Engineer: The target is a thioredoxin-like protein from Agaricomycotina: MPMSVYRSEKDGAWESIERRFEGMPLIVFSKTYCPYSRRAKALLASYNLSPAATIVEVDLRDDGDLIKHILTRLTGRGTFPNAILNGVSIGGSDDLHSLHAQGRLQEIIENAGIHTDGG

The starting antibody Fv, numbered sequentially along each chain, is: VH: EVQLVESGGGLVQPGGSLRLSCVASGFTFSSHEMNWVRQAPGKGLEWLSYIYYIGKVGYYADSVKGRFTISRDNAKNSMYLQMNSLRAEDTAVYYCVRADTFDVDGRTNVALDSWGQGTLVTVSS VL: DIVMTQSPLSLPVTPGEPASISCRSSQSLLHQGNNFLDWYLQKPGQSPQLLIYLASNRFSGVPDRFSGSGSGTDFTLKISRVEAEDVGVYYCMQQGDLSTFGQGTRLEIK

This is the structural model for those sequences.
């Protein structure tokens, strides 16, 4: 499902997240000082993804609260990290680590067209 | 019994390089994040680096970023610290430290639960 | 970088009396209900050992006279009745943005 972002900052207006991040199959919405965000990014990086995940550090952006609002509406998740694979949330840190422990995370990522380093 | 044994410490000149090793036993090494922490003689503890339990993802304190490289070889139950461009202020005991996981309120968290005995690095002319 | 400040730096205590050590961070360590602050003890001639994780959780084998409290930027380690074996240097450590130790509090028996 595509995500939307409102376009105009002056009116608090919307800009499509999908348009802003078009062509980025895996996006991790993150906070730089969040230990859970750090662990999620570390897990995904350990797969040596090609293309690499796009990291959006929402705490470093002026529109971070808007991004949080949009992600909450589109995915049902209002916390970070939030990993978005082809427009669909695959969860936060605990979700990703659970998928990894089940041996399913690599398969999910590869089925989305992203090459991983087979371990 | 968890054991962490550091080695590779010694005397080195400023600008030199040194490689520290830590050999782990008594637990599943590949399931644990590993850390380096140092303590200059008579001083407090300084966290330096950790490496995630899968792959090659390492993190560094600003004081060593660009000069030190953490790595691990899970097949050998070993962690390493490559130290380049050494300075006098790098003189310290270097500890190998294991992080273990703890479930708190349904969330997985980590803490530094096991420490080696340390290896001394002296950087002096 | 998050700066961790401990007080006092030196703490002489009479055996059997309580002790309290303060740790303050330059930024909040509270994330989604958890405070990313741990406490360690380094006894004389030994490597450090974990006492408290996530501000208030006692590590296995740590006596119940040790307790941690606080939230956000202000944290406290308390020892309800100091014993001779408690001598050493106490460190807090933040895990919010990588890791940083406080400068340490030396607890001594007077």
């Amino acid at each position: 499902m595509p995500m939307s972002v409102y376009r105009s900052e002056k009116d608090g207006a919307w800009e499509s997240i999908e348009r802003r991040f078009e062509g980025m199959p895996l996006i991790v919405f993150s906070k730089t000082y969040c230990p859970y965000s750090r662990r999620a990014k570390a897990l995904l990086a350990s797969y040596n993804l090609s293309p690499a995940a796009t990291i959006v550090e929402v705490d470093l952006r002026d529109d971070g609260d808007l991004i949080k609002h949009i992600l909450t509406r589109l995915t049902g998740r209002g916390t970070f990290p939030n990993a978005i694979l082809n427009g669909v949330s695959i969860g936060g840190s605990d979700d990703l680590h659970s998928l990894h422990a089940q041996g399913r995370l690599q398969e999910i990522i590869e089925n989305a067209g992203i090459h991983t380093d087979g371990g | 019994e968890v054991q962490l044994v550091e080695s590779g410490g010694g005397l080195v000149q400023p600008g030199g390089s040194l490689r520290l090793s830590c050999v782990a036993s008594g637990f599943t090494f590949s399931s644990h994040e590993m850390n380096w922490v140092r303590q200059a003689p008579g001083k407090g503890l300084e966290w330096l680096s950790y490496i995630y339990y899968i792959g090659k993802v390492g993190y560094y304190a600003d004081s060593v970023k660009g000069r030190f490289t953490i790595s691990r070889d899970n097949a050998k139950n070993s962690m390493y610290l490559q130290m380049n461009s050494l300075r006098a202020e790098d003189t310290a005991v270097y500890y190998c430290v294991r992080a273990d996981t703890f479930d708190v309120d349904g969330r997985t968290n980590v803490a530094l639960d096991s420490w080696g005995q340390g290896t001394l690095v002296t950087v002096s002319s | 970088d998050i700066v961790m400040t401990q007080s006092p730096l030196s703490l002489p205590v009479t055996p059997g009396e309580p002790a309290s050590i303060s740790c303050r961070s330059s930024q909040s360590l509270l994330h989604q209900g958890n405070n990313f602050l741990d406490w360690y003890l380094q006894k004389p001639g030994q490597s450090p050992q974990l006492l408290i994780y996530l501000a208030s959780n006692r590590f296995s084998g740590v006596p119940d006279r040790f307790s941690g409290s606080g939230s956000g930027t202000d944290f406290t380690l308390k020892i309800s009745r100091v014993e001779a074996e408690d001598v050493g240097v106490y460190y807090c450590m933040q895990q919010g943005d990588l890791s940083t130790f406080g400068q340490g509090t030396r607890l001594e028996i007077k």

Analyst: All structures and binding effects here are computed predictions, not measurements.

Engineer: The first variant changes heavy I to S at position 54 and V to F at 57. I54 touches target S46 and H100, and V57 touches target A42 and A45. Is it predicted to be stickier?

Analyst: No, far less sticky, with no reliable pose. Serine may surrender nonpolar contact, or phenylalanine may crowd the helix.

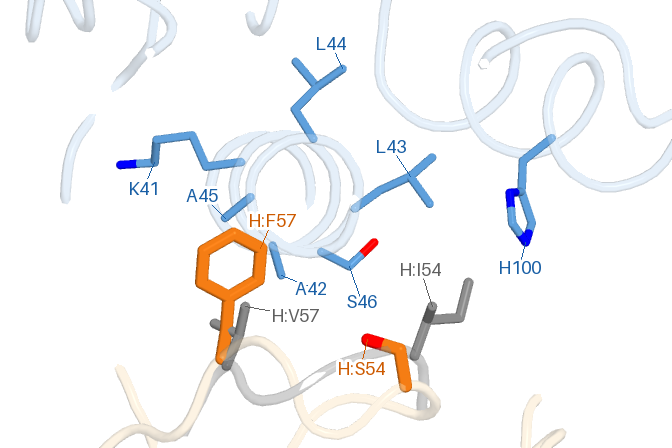
Heavy I to S at 54 and V to F at 57, overlaid near target A42, A45, S46 and H100, with old side chains gray, new ones orange and target residues blue. Here and below, any dashes link polar atoms that lie close in one sampled model; the discussion ignores those that don't recur across predictions.

Engineer: The start remains our template, the best so far. Light D97 meets target Y33, and light L98 meets target R38. Would D to L at position 97 with L to W at 98 hurt the predicted grip?

Analyst: Yes, badly, and the docking becomes uncertain. Lost charge or added bulk could be responsible.

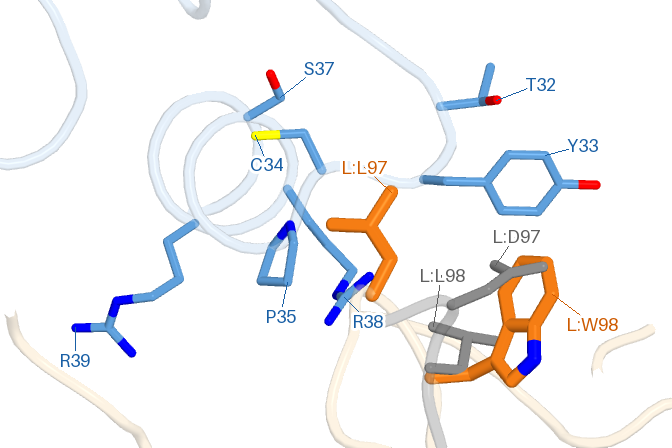
Light D to L at 97 and L to W at 98, overlaid near target Y33 and R38.

Engineer: Light F36 rests against target P35 and Y36. Does F to W at position 36, with light D to G at 97, beside target Y33, leave predicted affinity intact?

Analyst: No, it drops steeply, without a dependable pose. Tryptophan may not fit, or glycine may loosen the loop.

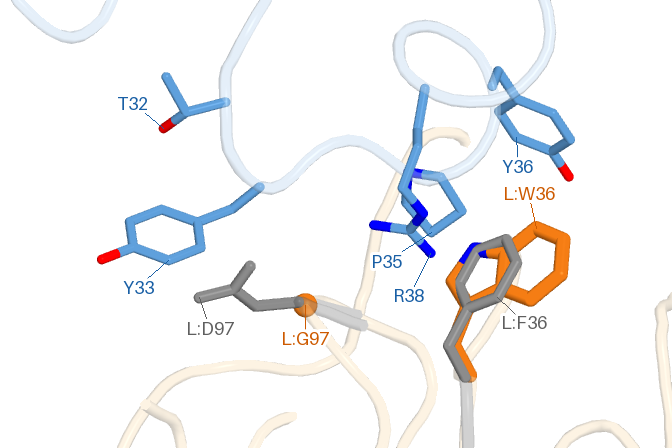
Light F to W at 36 and D to G at 97, overlaid near target Y33, P35 and Y36.

Engineer: Light Q32 touches target Y36 and T79 and hydrogen-bonds to the F80 backbone. True or false: Q to L at position 32 strengthens predicted binding.

Analyst: False; it gets much weaker, and placement is unresolved. Leucine's side chain cannot hydrogen-bond, which probably matters beside exposed backbone.

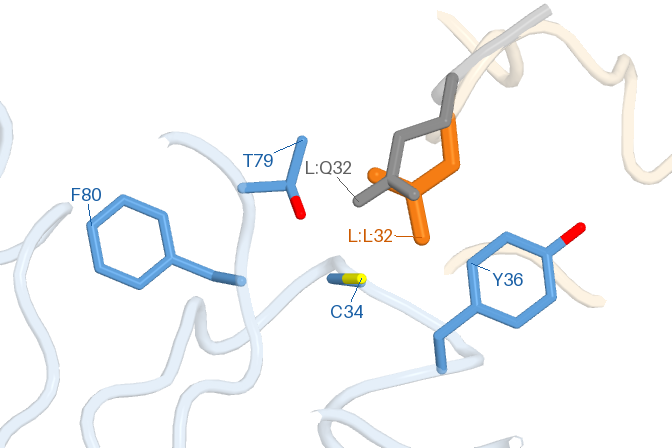
Light Q to L at 32, overlaid near target Y36, T79 and F80.

Engineer: Heavy R107 lies against target Y36. Does R to Y at position 107 make the modelled binder stickier?

Analyst: No, far less sticky, with no convincing pose. A rigid ring apparently cannot replace arginine's flexible reach and charge.

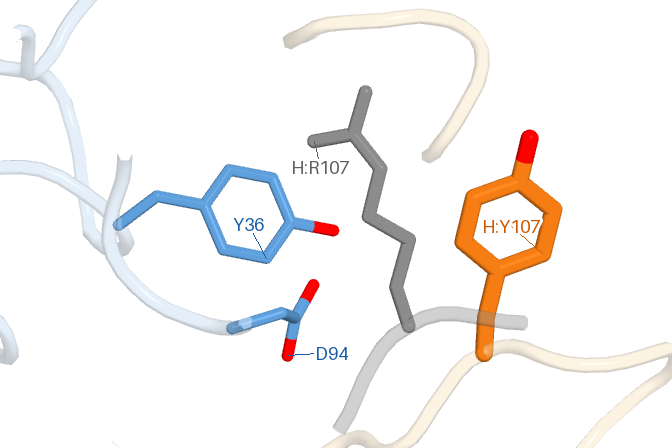
Heavy R to Y at 107, overlaid near target Y36 and D94.

Engineer: Heavy E33 forms a salt bridge with target R39. Would E to Q at position 33 hurt the predicted grip?

Analyst: Yes, it weakens, and the pose is uncertain. Glutamine keeps the shape but not the charge, suggesting that the charge pairing counts.

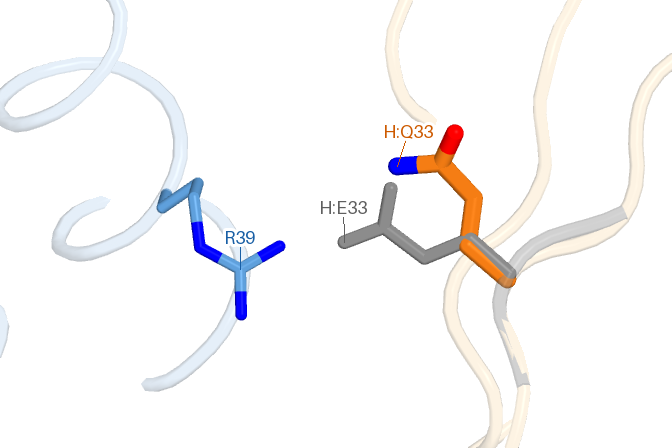
Heavy E to Q at 33, overlaid near target R39.

Engineer: Next come heavy R to A at position 107, against target Y36, and V to T at 110, which grazes target R39. Is predicted affinity intact?

Analyst: No, it falls sharply, with no settled pose. Losing arginine is a plausible cause, though threonine may contribute.

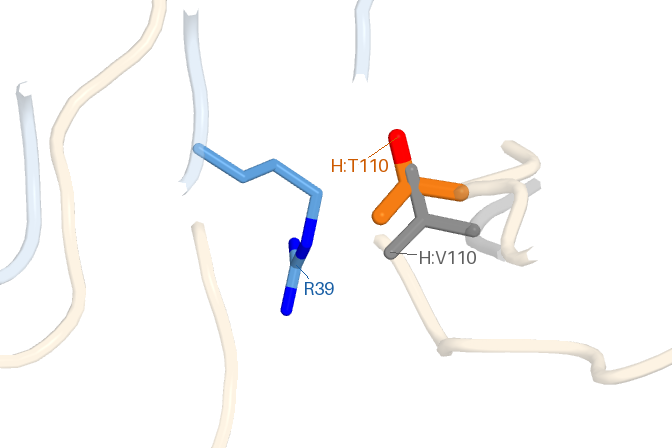
Heavy V to T at 110, overlaid near target R39.

Engineer: Heavy Y50 only brushes target R38, as heavy V110 does target R39. True or false: Y to G at position 50 with V to A at 110 strengthens predicted binding.

Analyst: False; it is much weaker, and no clear pose emerges. Such faint contacts explain little; these side chains may support the binder's loops.

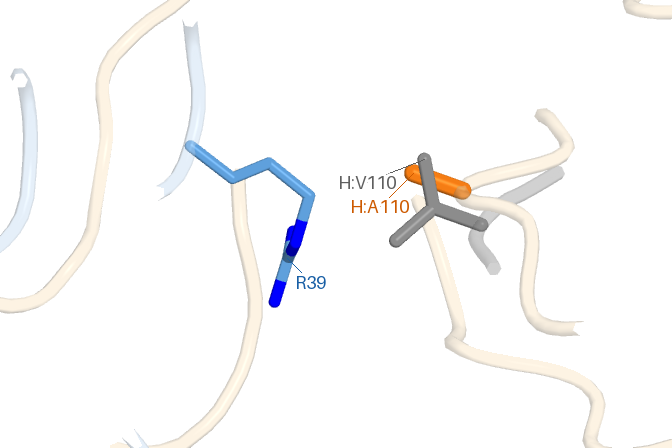
Heavy V to A at 110, overlaid near target R39.

Engineer: Heavy R107 and light Q32 both meet target Y36, and Q32 also reaches target T79 and F80. Is the binder predicted to be stickier with heavy R to V at position 107 and light Q to W at 32?

Analyst: No, far less sticky, with unreliable docking. Both changes put hydrophobic groups where polar ones seem preferred, so either could be responsible.

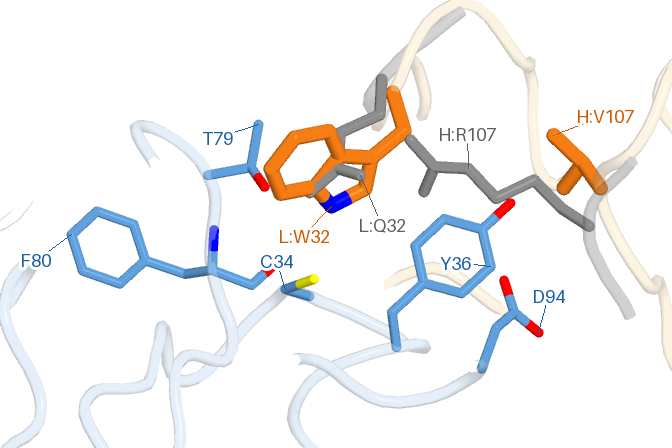
Heavy R to V at 107 and light Q to W at 32, overlaid near target Y36, T79 and F80.

Engineer: Heavy I54 touches target S46 and H100, while light G96 bonds through its backbone to target R38. Would heavy I to V at position 54 with light G to R at 96 hurt the predicted grip?

Analyst: Yes, severely, leaving no trustworthy pose. The new arginine might crowd or repel target R38, and valine shortens a nonpolar contact.

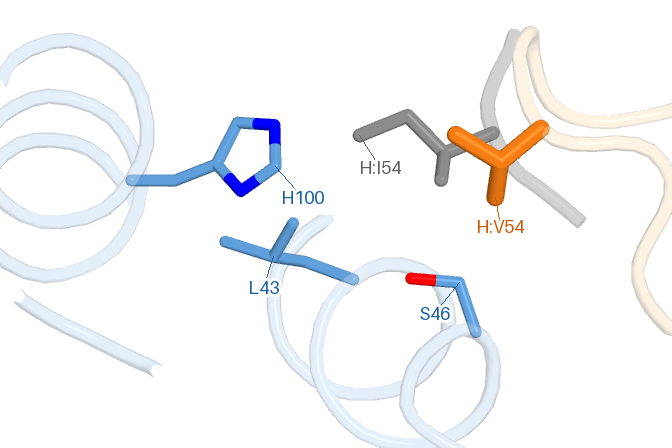
Heavy I to V at 54, overlaid near target L43, S46 and H100.

Engineer: Heavy K56 has no lasting contact with the target. Does K to N at position 56 leave predicted affinity intact?

Analyst: It actually increases, making this the new template. N56 has no stable contact either, so contacts don't explain the gain. Shedding positive charge may suit a target face bearing R38 and R39.

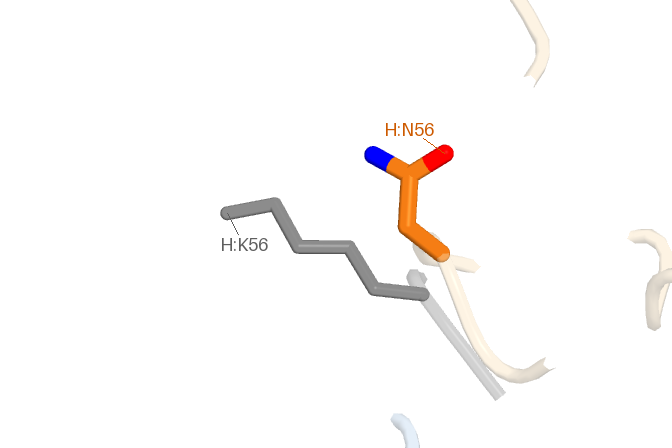
Heavy K to N at 56, with no target residue close enough to draw.

Engineer: Light H31 hydrogen-bonds to the target's Y33 backbone and nestles against Y33, C34 and P35. True or false: H to F at position 31 strengthens predicted binding.

Analyst: False; it is much weaker, with the pose in doubt. Phenylalanine cannot make that hydrogen bond, a loss that may be costly in this template.

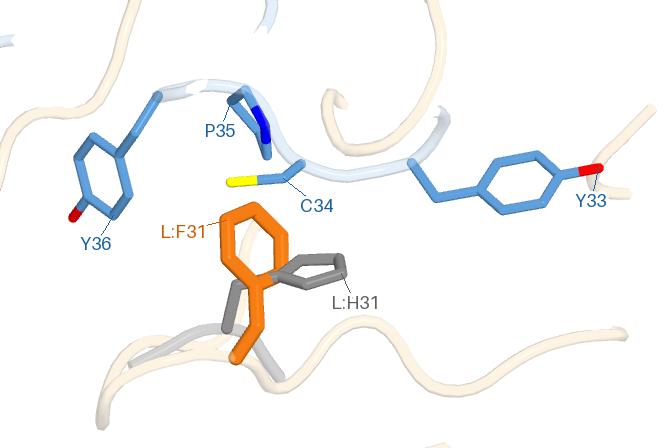
Light H to F at 31, overlaid near target Y33, C34 and P35.

Engineer: Now light H to F at position 31, beside target Y33, comes with heavy G to A at 58, which has no regular target contact. Is that predicted to be stickier than the template?

Analyst: Yes, stickier, and both changes carry forward. Light F31 keeps only the contact with target Y33, and heavy A58 still has no consistent contact. Heavy N56 now bonds to the target's A42 backbone and touches S46, and light Q32 gains contact with target F80. Heavy V57 leaves target A45 and S46, and heavy I54 leaves target G119. Since F31 alone fares poorly, A58 makes the difference in this pairing, perhaps by restricting its loop's shape.

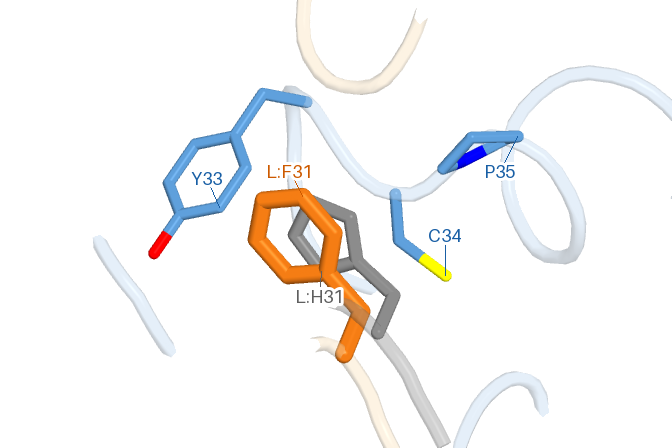
Light H to F at 31, near target Y33, C34 and P35.

Engineer: Heavy Y52 touches target R39, A42 and L43 and hydrogen-bonds to H97. Heavy T108 bonds to target D94 through backbone and side chain. Would Y to F at position 52 with T to H at 108 hurt the predicted grip?

Analyst: Yes, greatly. F52 keeps target A42 and L43 but loses R39 and the H97 bond, while H108 retains only the backbone bond. Light Q32 also loses its packing against target F80. Both changes remove a bonding hydroxyl, and either loss could matter.

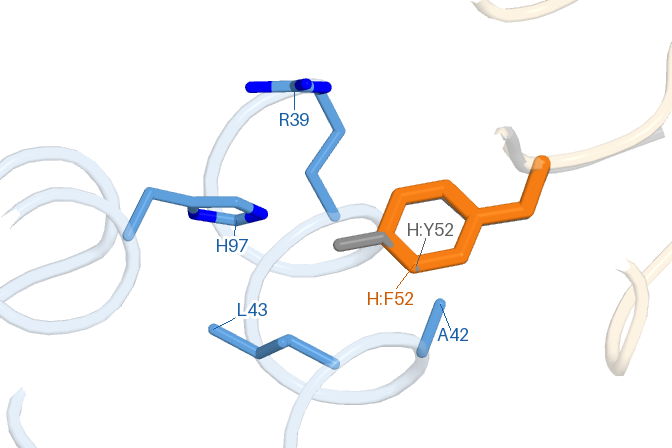
Heavy Y to F at 52, near target R39, A42, L43 and H97.

Engineer: Light Q32 touches target T79 and F80 and bonds to the F80 backbone; light G96 has its backbone bond to target R38. Do Q to D at position 32 and G to S at 96 leave predicted affinity intact?

Analyst: It actually rises, and this becomes the template. D32 no longer packs against F80 but keeps T79 and the hydrogen bond. S96 keeps the R38 bond and adds one to the target's Y33 backbone. Heavy Y50 and the light Q95 backbone also gain bonds to R38. Small polar side chains seem to suit these sites, though neither change can be credited alone.

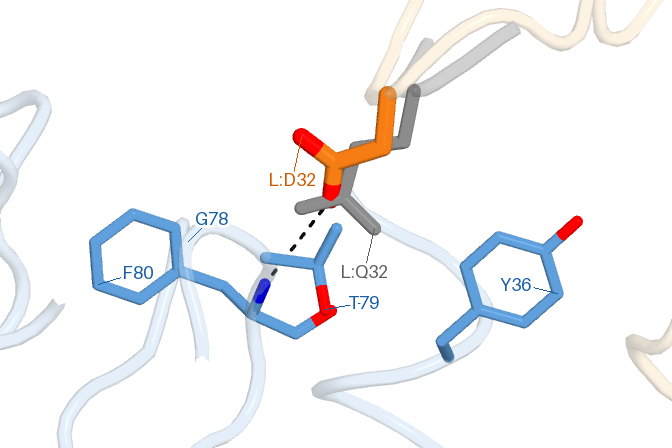
Light Q to D at 32, near target Y36, T79 and F80.

Engineer: Light D97 sits against target Y33. True or false: D to M at position 97 strengthens predicted binding.

Analyst: False; it gets weaker. M97 still touches Y33, but heavy Y50 loses its bond to target R38, and heavy R107 its bond to the target's F80 backbone. Aspartate's charge may help organize the region around R38.

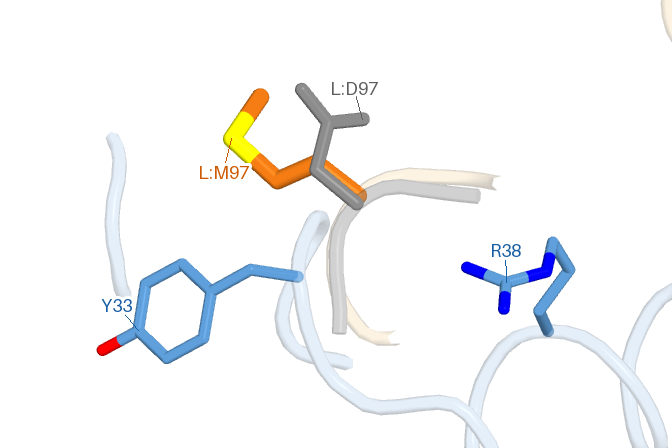
Light D to M at 97, near target Y33 and R38.

Engineer: Heavy Y53 leans on target H97, and light N34 hydrogen-bonds to target Y36. Do heavy Y to T at position 53 and light N to D at 34 make the modelled binder stickier?

Analyst: No, far less sticky, with no credible pose. Threonine may fall short of H97, or aspartate may repel the binder's nearby light D32.

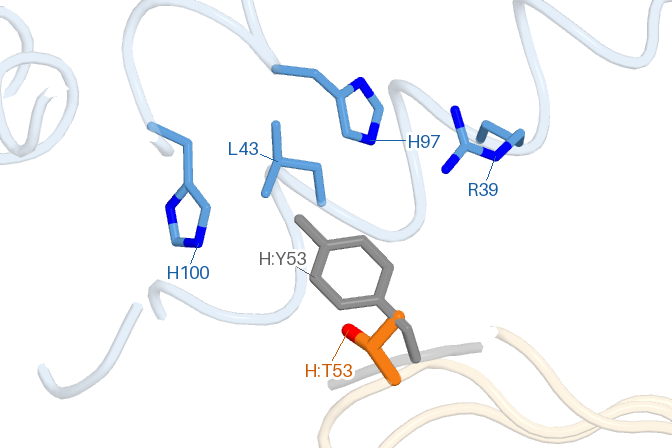
Heavy Y to T at 53, overlaid near target L43, H97 and H100.

Engineer: Which design is best overall?

Analyst: The template carrying heavy N56 and A58 with light F31, D32 and S96. Its predicted binding is far better than the start's, and its modelled interface is confident.

Its sequence is: VH: EVQLVESGGGLVQPGGSLRLSCVASGFTFSSHEMNWVRQAPGKGLEWLSYIYYIGNVAYYADSVKGRFTISRDNAKNSMYLQMNSLRAEDTAVYYCVRADTFDVDGRTNVALDSWGQGTLVTVSS VL: DIVMTQSPLSLPVTPGEPASISCRSSQSLLFDGNNFLDWYLQKPGQSPQLLIYLASNRFSGVPDRFSGSGSGTDFTLKISRVEAEDVGVYYCMQQSDLSTFGQGTRLEIK

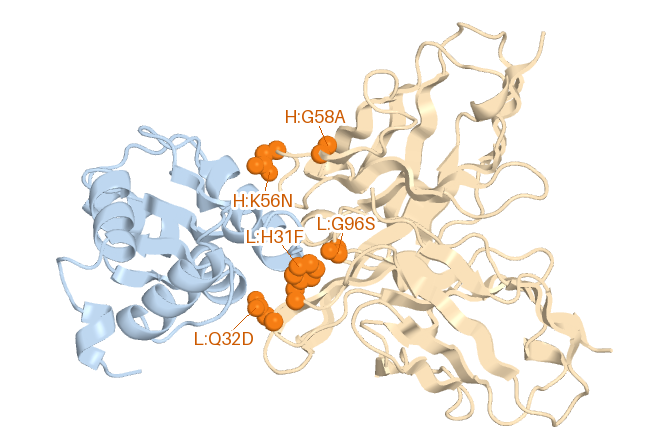
The whole final complex, with the target pale blue, the binder pale orange and side chains that differ from the start as orange spheres.

Engineer: What does this target want from a binder?

Analyst: The predictions favor an acid at heavy 33 for target R39, and hydrogen-bond partners for target R38, supplied by heavy Y50 and the backbones of light 95 and 96. Target Y36 is surrounded by heavy R107 and N109 and light N34 and F36, with arginine preferred at 107. Exposed target backbone at F80 and Y33 suits small polar residues, light D32 and S96, with aspartate favored at light 97.

Along the target's A42 to S46 stretch, the favored design has nonpolar heavy I54 and V57 beside polar N56. Heavy Y52 and T108 offer hydroxyls to target H97 and D94, though their separate worth is unresolved.

The predictions disfavor neutralizing heavy E33, putting hydrophobic residues at light 32 or 97 or heavy 107, and introducing light F31 without heavy A58.